Biochemist: The target is a glutaredoxin from an unclassified Methanothrix: MQACHGSPGMADLIRIYTRPQCIDSEKIKAALQEQNWTFTELSWDDHFADISTDLRLAGKITEPSDLVSPVIRAGGVWITSCEARRLWLK

The starting design is an antibody Fv: VH: QVQLVQSGAEVKETGESLNISCKVSGNISPLSWSSWVRQMPGNGLEWMGRIILELNNINYRPSFQGHVTISADKSTSTAYLQWRSLKASDTAMYYCARDGFFPFSEERPQPGEKIWGQGTMVTVSS VL: EIVMTQSPLTLPVTPGAPASISCRSSQSLLSSDGNTYLDWYLQKPGQSPQLLIYLASNRASGVPDRFSGSGSGTDFTLKISRVEAEDVGVYYCMQYRNGWDFGQGTRLEIK

Backbone model:
């Protein structure tokens, strides 16, 4: 338990929240890697409550059922799956 | 080196329209957003809203919704703040600020670092 | 909106003495991603705000090590171990977990 002290991820402000067997999650991750973006992958399912709350407050969704994987947090900005496809899958 | 250059000071009358700009110089990440921040004379900083330039995606602080328009021209990496009809209470310094995200490079700025423009003073007389 | 409350609002300090500025947020700034979305800025007279501390505790490039940030959740502190004349200005905390919200500012003065 105490051995789980990770190095601070302070330099990496891009978080992608993905689901297993999600095609869009894999496509967007691959595009980020191919375009040399530094990012941290997090589990959508493990963070669903946080994602749902923040995206609702950001006005990106009305209710949790509107969420579509993946989503990305960049700095302090949430980027939906649709927006991420427009940014990285052109 | 990335810099934000804002348009020059403006002296206007109540009821006039105004468009001020914030242009990014240097190499630009395909993912960036621009915030506008107001500072009334003798007062603190107020976030007005932001735009993701690549997406033309805009979020306003509710108190500024409908009062100002935030927009961008992504081909010139320029963000804009616009009034249809100025009020005397719009007299303030206006800053733009950006978070820029870059593909991996040893020369990129520190993550989380915001870059601020020099400010645009807007004076509105009655 | 997240309400950011700073104290004190005016801070007179003898040169060479330490200074401490408090900032409290109405909601937690700690995300489950492990980041705490809180910046500190200094606005010197007649200048744009300049970043001092990002993500609660990281000094920005070029910021002297006499500046340090600490705190988690809702309570944050900026410390200056030894105040110098060039530190005069207004200090702001800013949350950016959701939108941006600034504190009211703390005006640091030399006695």
């Amino acid at each position: 338990m105490q051995a789980c002290h990770g190095s601070p991820g302070m330099a990496d402000l891009i978080r992608i929240y993905t689901r297993p067997q999600c095609i869009d999650s894999e496509k967007i991750k691959a595009a980020l890697q191919e375009q040399n973006w530094t990012f941290t992958e997090l589990s959508w399912d493990d963070h669903f409550a946080d994602i749902s709350t923040d995206l609702r407050l950001a006005g990106k969704i009305t209710e949790p059922s509107d969420l579509v994987s993946p989503v990305i947090r960049a700095g302090g900005v949430w980027i939906t799956s649709c927006e991420a496809r427009r940014l990285w899958l052109k | 080196q990335v810099q934000l250059v804002q348009s020059g000071a403006e002296v206007k009358e109540t009821g006039e329209s105004l468009n001020i700009s914030c242009k990014v110089s240097g190499n630009i990440s395909p993912l960036s957003w621009s915030s506008w921040v107001r500072q009334m004379p003798g007062n603190g900083l107020e976030w007005m809203g932001r735009i993701i330039l690549e997406l033309n995606n805009i979020n306003y602080r509710p108190s500024f919704q409908g009062h100002v328009t935030i927009s961008a021209d992504k081909s010139t990496s320029t963000a804009y703040l616009q009034w249809r009809s100025l009020k005397a209470s719009d007299t303030a310094m206006y800053y733009c600020a950006r978070d820029g995200f870059f593909p991996f490079s040893e020369e990129r700025p520190q993550p989380g670092e915001k870059i601020w423009g020099q400010g645009t003073m807007v004076t509105v007389s009655s | 909106e997240i309400v950011m409350t700073q104290s004190p609002l005016t801070l007179p300090v003898t040169p060479g003495a330490p200074a401490s500025i408090s900032c409290r947020s109405s909601q937690s700034l700690l995300s489950s991603d492990g980041n705490t979305y809180l910046d500190w800025y200094l606005q010197k007279p007649g200048q744009s705000p300049q970043l001092l501390i990002y993500l609660a505790s990281n000094r920005a490039s070029g910021v002297p090590d006499r500046f340090s940030g600490s705190g988690s959740g809702t309570d944050f502190t900026l410390k200056i171990s030894r105040v110098e004349a060039e530190d005069v200005g207004v200090y702001y905390c800013m949350q950016y977990r959701n939108g941006w919200d600034f504190g009211q500012g703390t005006r640091l003065e030399i006695k």

Numbering is sequential along each chain. H: and L: mark the binder's heavy and light chains, and unprefixed residues are the target's. How does it sit?

Structural biologist: The heavy chain covers a largely hydrophobic surface including L13, W37, V77, L87 and W88. The light chain meets a charged patch, pairing L:D33 with R15 and L:R97 with D50 and D54. All structures and effects on binding here are computed, not measured.

Biochemist: Take H:L31->I/H:F101->L. The leucine rests on W37, I79, L87 and W88, the phenylalanine on L13, I14, W37, A74 and G75. Would dropping this candidate mean missing a better binder?

Structural biologist: Yes, it is predicted to bind better and becomes the running best. H:I31 keeps W37, L87 and W88, while H:L101 keeps I14, W37 and A74. These aliphatic shapes may fit more comfortably, though neither swap can be credited separately.

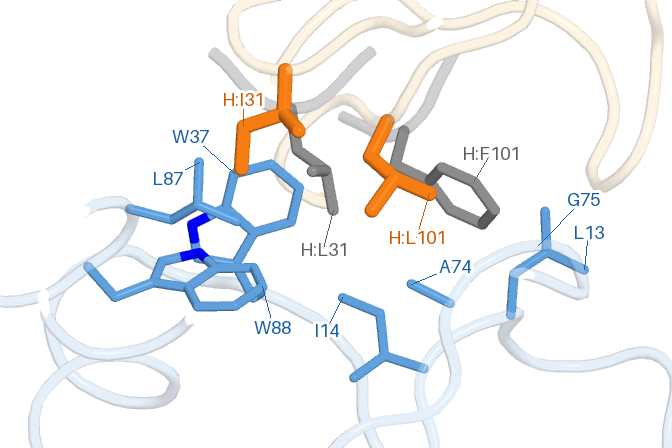
H:L31->I/H:F101->L near W37, A74, L87 and W88, with old side chains gray, new ones orange and target residues blue. These views use one predicted model apiece and draw its polar contacts as dashes; the discussion ignores those that don't recur across predictions.

Biochemist: H:P103 lies against W37, and L:S32 touches H47 and hydrogen-bonds to D50. Would you expect H:P103->A/L:S32->D to loosen the hold?

Structural biologist: Yes, the predicted hold loosens, so we discard both. The alanine hardly reaches W37, and H:F104 loses its backbone bond with N36. L:D32 puts a negative charge beside D50, plausibly causing repulsion.

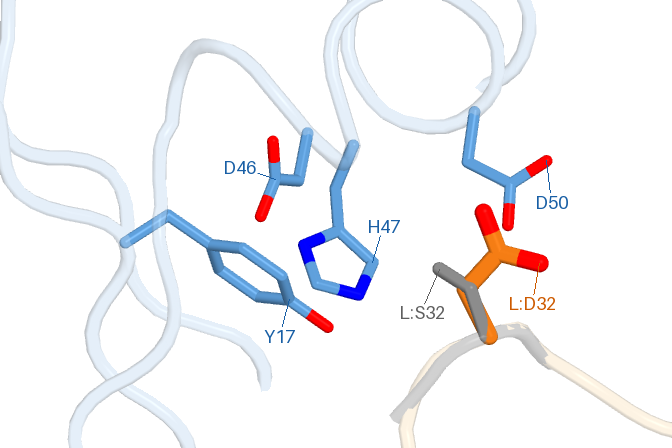
L:S32->D beside H47 and D50.

Biochemist: H:L101 contacts I14, W37 and A74, while L:L55 has no steady partner. Label H:L101->F/L:L55->Y as gain, loss or neutral.

Structural biologist: A predicted loss. The restored phenylalanine regains L13 and G75, and the tyrosine grazes G75, but the H:F104 backbone bond with N36 goes. That fits a preference for leucine at H:101, though the tyrosine could be responsible.

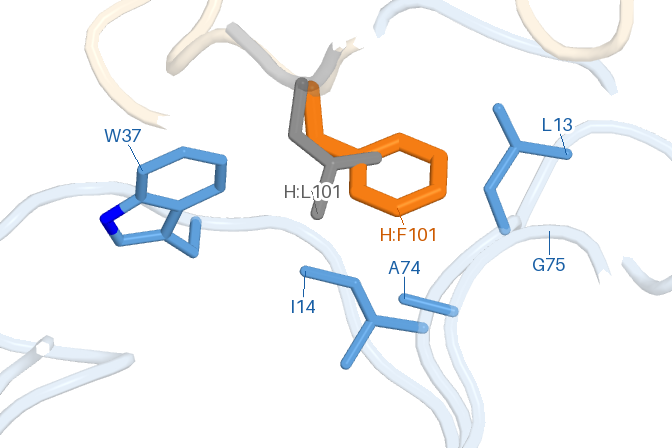
H:L101->F among L13, I14, W37, A74 and G75.

Biochemist: Describe the change in predicted affinity from H:P103->A/L:N58->D. The proline sits on W37, and the asparagine has no lasting contact.

Structural biologist: It holds steady, and the running best stands. Neither new residue engages the target consistently. Since the alanine is tolerated here, L:S32->D looks the likelier cause of the earlier decline.

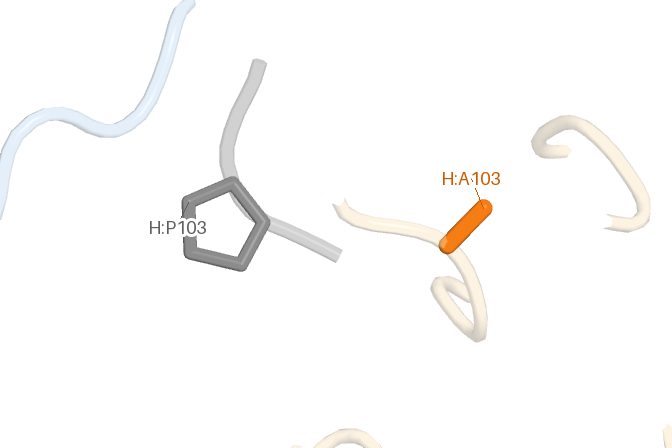
H:P103->A, with the old binder laid onto the new pose and no target residue close enough to draw.

Biochemist: H:R50 leans on V77, and L:N98 touches L57 and bonds to the D54 backbone. What would you anticipate from H:R50->W/L:N98->F?

Structural biologist: Essentially no predicted change, so neither is kept. The tryptophan still meets V77, and the phenylalanine lies against D54 and L57 without the hydrogen bond. The rings seem merely to replace what was there.

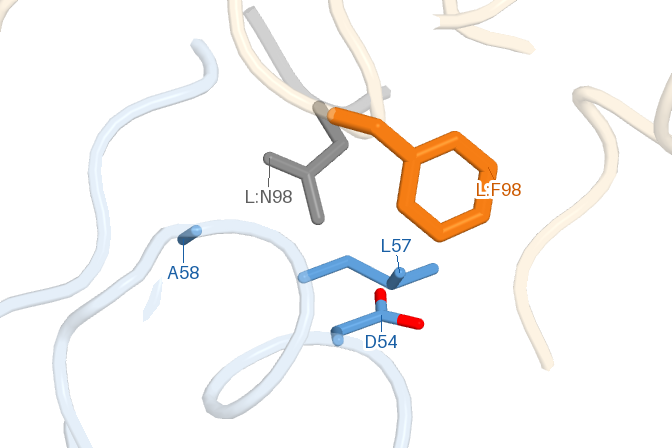
L:N98->F beside D54, L57 and A58.

Biochemist: H:L55 nestles against E83, R86 and L87, with a backbone bond to R86, while L:N35 just brushes R15. Would skipping H:L55->Y/L:N35->S cost us a better binder?

Structural biologist: No, drop it; predicted binding declines. The serine bonds to R15, but the tyrosine loses L87 and the backbone bond, and H:N57 releases E83. Leucine may suit that helix better.

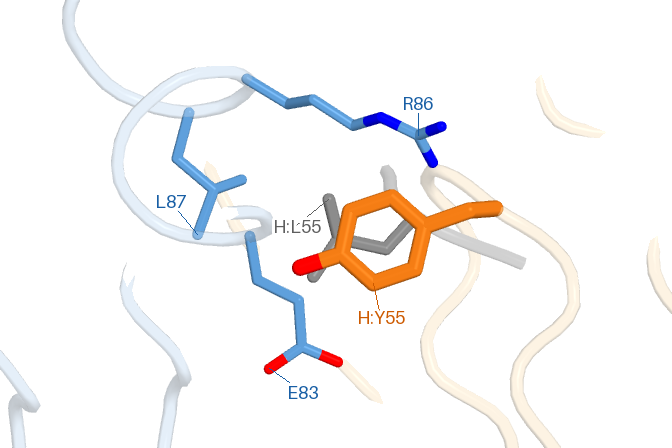
H:L55->Y against E83, R86 and L87.

Biochemist: H:E54 skims L87, and L:N58 has no stable partner. Would H:E54->D/L:N58->L weaken the grip?

Structural biologist: No, the modelled grip is about the same, and we keep neither. The aspartate settles against L87, the leucine finds nothing steady, and L:R97 loses its D50 salt bridge. Both positions look peripheral.

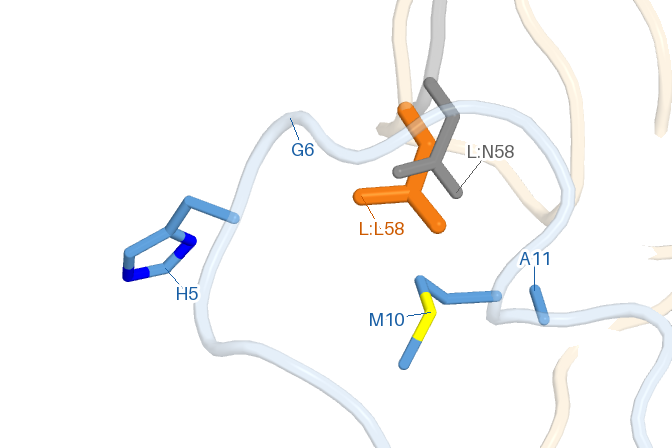
L:N58->L near H5, G6, M10 and A11.

Biochemist: H:F102 only grazes W37. Is H:F102->H a gain, a loss or neutral?

Structural biologist: Neutral in the prediction, so phenylalanine stays. Histidine grazes W37 too, suggesting that neither ring contributes much. The L:R97 bridge to D50 again disappears without evident cost.

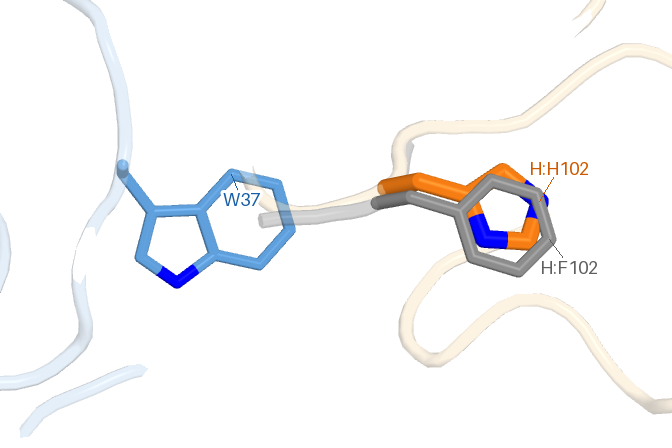
H:F102->H beside W37.

Biochemist: H:W33 covers A74 and V77. How does predicted affinity respond to H:W33->I?

Structural biologist: It rises, giving a new running best. Isoleucine touches only V77, and the pose shifts. L:D33 gains a salt bridge to R73 and H:F104 another bond to N36, while hydrogen bonds to E83 and R86 go. Removing the bulky indole may let the whole binder settle better.

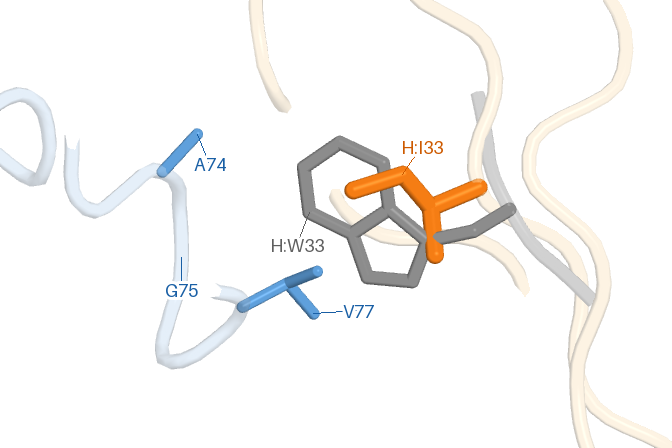
H:W33->I near A74, G75 and V77.

Biochemist: H:E107 has no steady contact, while L:N35 bonds to R15 and the D12 backbone. What do you anticipate from H:E107->D/L:N35->Q?

Structural biologist: Essentially no predicted change, so we pass. The aspartate stays unengaged, and the longer glutamine loses both bonds, only brushing R15. L:D33 moves its salt bridge from R73 to R15, perhaps compensating.

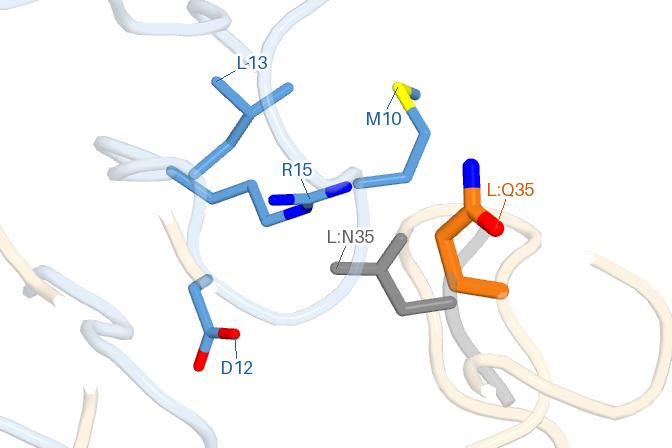
L:N35->Q near D12, L13 and R15.

Biochemist: H:P30 rests on W37. If I leave out H:P30->K, do I miss a better binder?

Structural biologist: No, predicted binding declines. Lysine still reaches W37, but the pose shifts, losing a bond from H:F104 to N36 and the links from L:S31 and L:D33 to R73. Proline's rigidity probably helps position this loop.

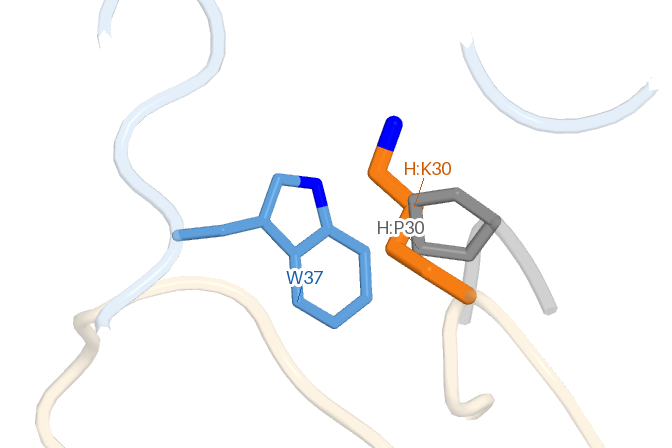
H:P30->K against W37.

Biochemist: H:P103 contacts N36 and W37, and L:S32 hydrogen-bonds to D50. Should H:P103->Y/L:S32->Y loosen the hold?

Structural biologist: Yes, it loosens in the model, and both are set aside. L:Y32 spreads across Y17, H47, D50, I51 and W78 and bonds to D54, but H:Y103 scarcely touches Q35 and W37. Neighbouring contacts with L13 and N36 also go, so the added bulk may disturb the fit.

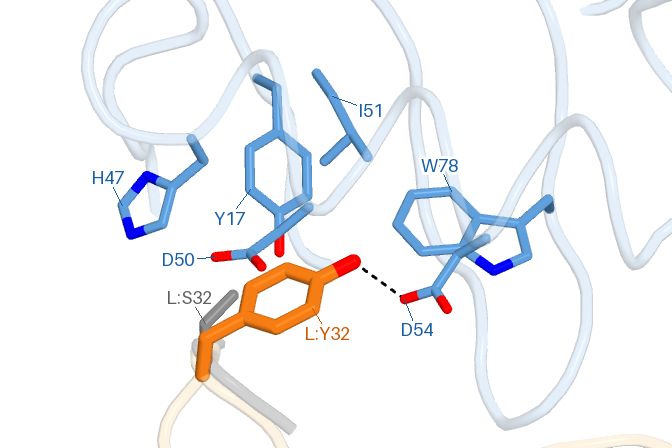
L:S32->Y among Y17, H47, D50, I51, D54 and W78.

Biochemist: H:D99 hardly reaches G75 and V77, and L:W100 has no consistent contact. How would you label H:D99->E/L:W100->Y?

Structural biologist: A predicted gain, and both join the running best. The glutamate lies against G75 and bonds to the G76 backbone, while the tyrosine brushes G76 and V77. H:I52 gains V77, H:P111 gains L13, and L:Y96 bonds to R73. Glutamate's extra methylene plausibly supplies the reach, but the swaps aren't separated.

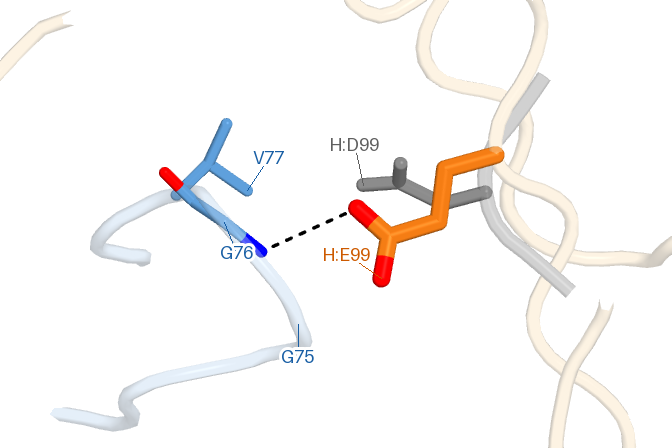
H:D99->E beside G75, G76 and V77.

Biochemist: L:N98 now touches just L57. What happens to predicted affinity with L:N98->H?

Structural biologist: It holds steady, so asparagine remains. Histidine adds contact with D54, as phenylalanine did, again without apparent benefit. This position seems permissive.

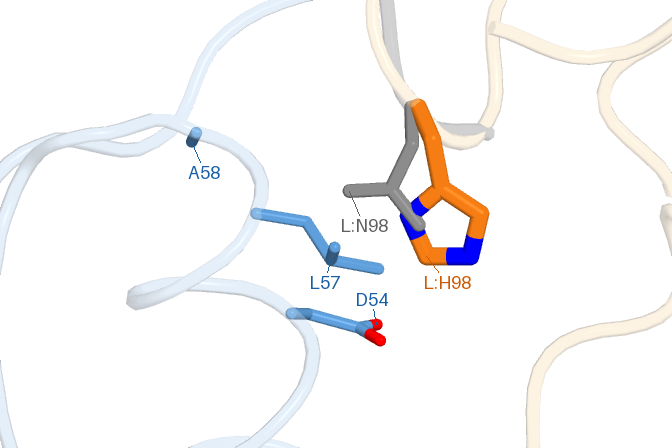
L:N98->H beside D54, L57 and A58.

Biochemist: H:Q110 has no regular partner, while L:D33 holds R15 through a salt bridge and a backbone bond. What would you expect from H:Q110->S/L:D33->W?

Structural biologist: A large predicted decline, so neither is retained. The serine stays unengaged. The tryptophan lies against R15, Y17, L42 and W78 and bonds to Y17, but gives up both polar links to R15. That lost pairing is the likelier cause.

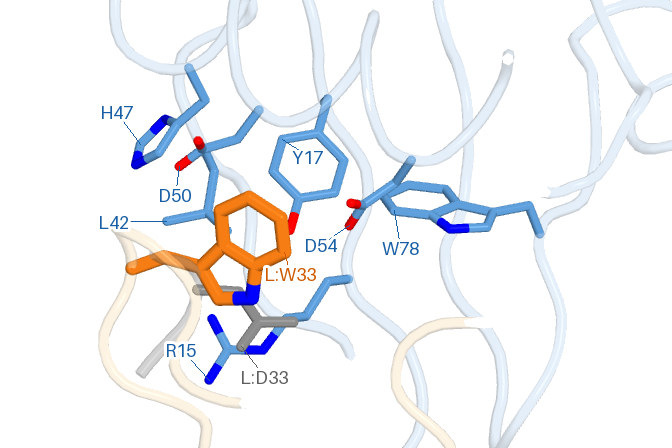
L:D33->W among R15, Y17, L42 and W78.

Biochemist: L:Y37 leans on R73, and L:R97 has a salt bridge to D54 and a backbone bond to R73. I'm tempted to drop L:Y37->D/L:R97->D. Would I miss a better binder?

Structural biologist: No, drop it; predicted binding falls sharply. L:D37 forms salt bridges with R15 and R73, but L:D97 keeps only the backbone bond, and H:E99 loses G75 and G76. The new charge pairs apparently cannot replace the tyrosine packing and other lost contacts.

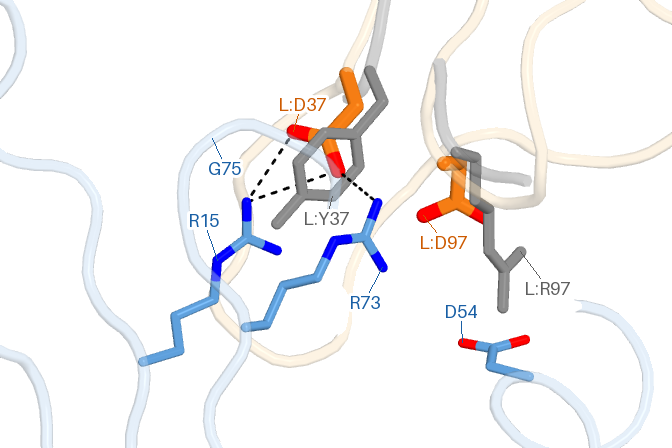
L:Y37->D/L:R97->D near R15, D54 and R73.

Biochemist: H:P111 sits on M10 and L13, while L:Y96 contacts G76 and bonds through its backbone to R73. Would H:P111->A/L:Y96->N loosen the hold?

Structural biologist: Yes, the predicted hold is far weaker. The alanine has no steady contact, the asparagine retains only the backbone bond, and H:E99 loses its bond to G76. Both swaps remove packing, so either could be responsible.

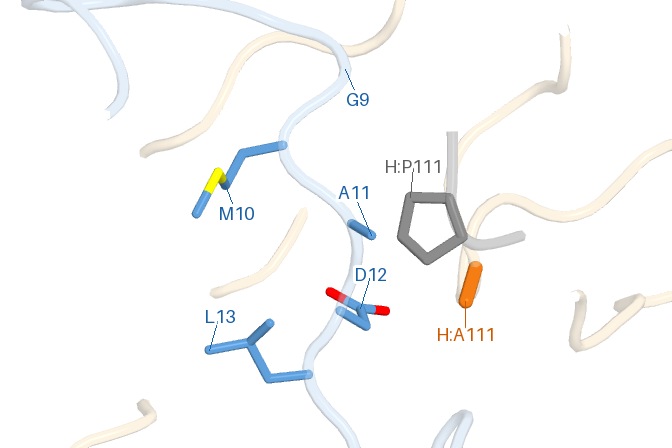
H:P111->A near M10 and L13.

Biochemist: Which design is best overall?

Structural biologist: The one carrying H:L31->I/H:W33->I/H:D99->E/H:F101->L/L:W100->Y. It is predicted to bind far better than the start, with a confidently modelled interface: VH: QVQLVQSGAEVKETGESLNISCKVSGNISPISISSWVRQMPGNGLEWMGRIILELNNINYRPSFQGHVTISADKSTSTAYLQWRSLKASDTAMYYCAREGLFPFSEERPQPGEKIWGQGTMVTVSS VL: EIVMTQSPLTLPVTPGAPASISCRSSQSLLSSDGNTYLDWYLQKPGQSPQLLIYLASNRASGVPDRFSGSGSGTDFTLKISRVEAEDVGVYYCMQYRNGYDFGQGTRLEIK

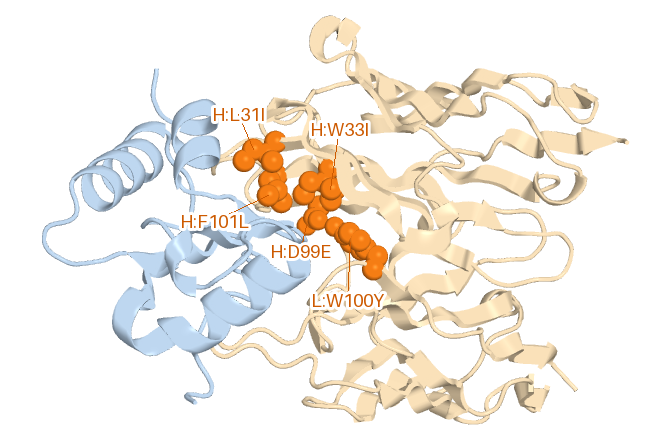
The final complex, with the target pale blue, the binder pale orange and side chains that differ from the start as orange spheres.

Biochemist: So what does this target want from a binder?

Structural biologist: The predictions favor moderately sized aliphatic side chains on its hydrophobic face: isoleucine at H:31 against W37, L87 and W88, isoleucine at H:33 against V77, and leucines at H:55 by L87 and H:101 by W37 and A74. They also favor prolines at H:30 on W37 and H:111 on M10 and L13. Around G76, the preferred combination is glutamate at H:99 with tyrosines at L:96 and L:100.

On the charged patch, they favor aspartate at L:33 for R15, arginine at L:97 for D54, tyrosine at L:37 against R73, and a small, neutral hydrogen-bond donor at L:32 for D50. Much of this rests on paired swaps, so individual roles remain inferred. Avoid placing an acid beside D50, trading the R15 salt bridge for bulk, or adding large rings simply to touch more of the target.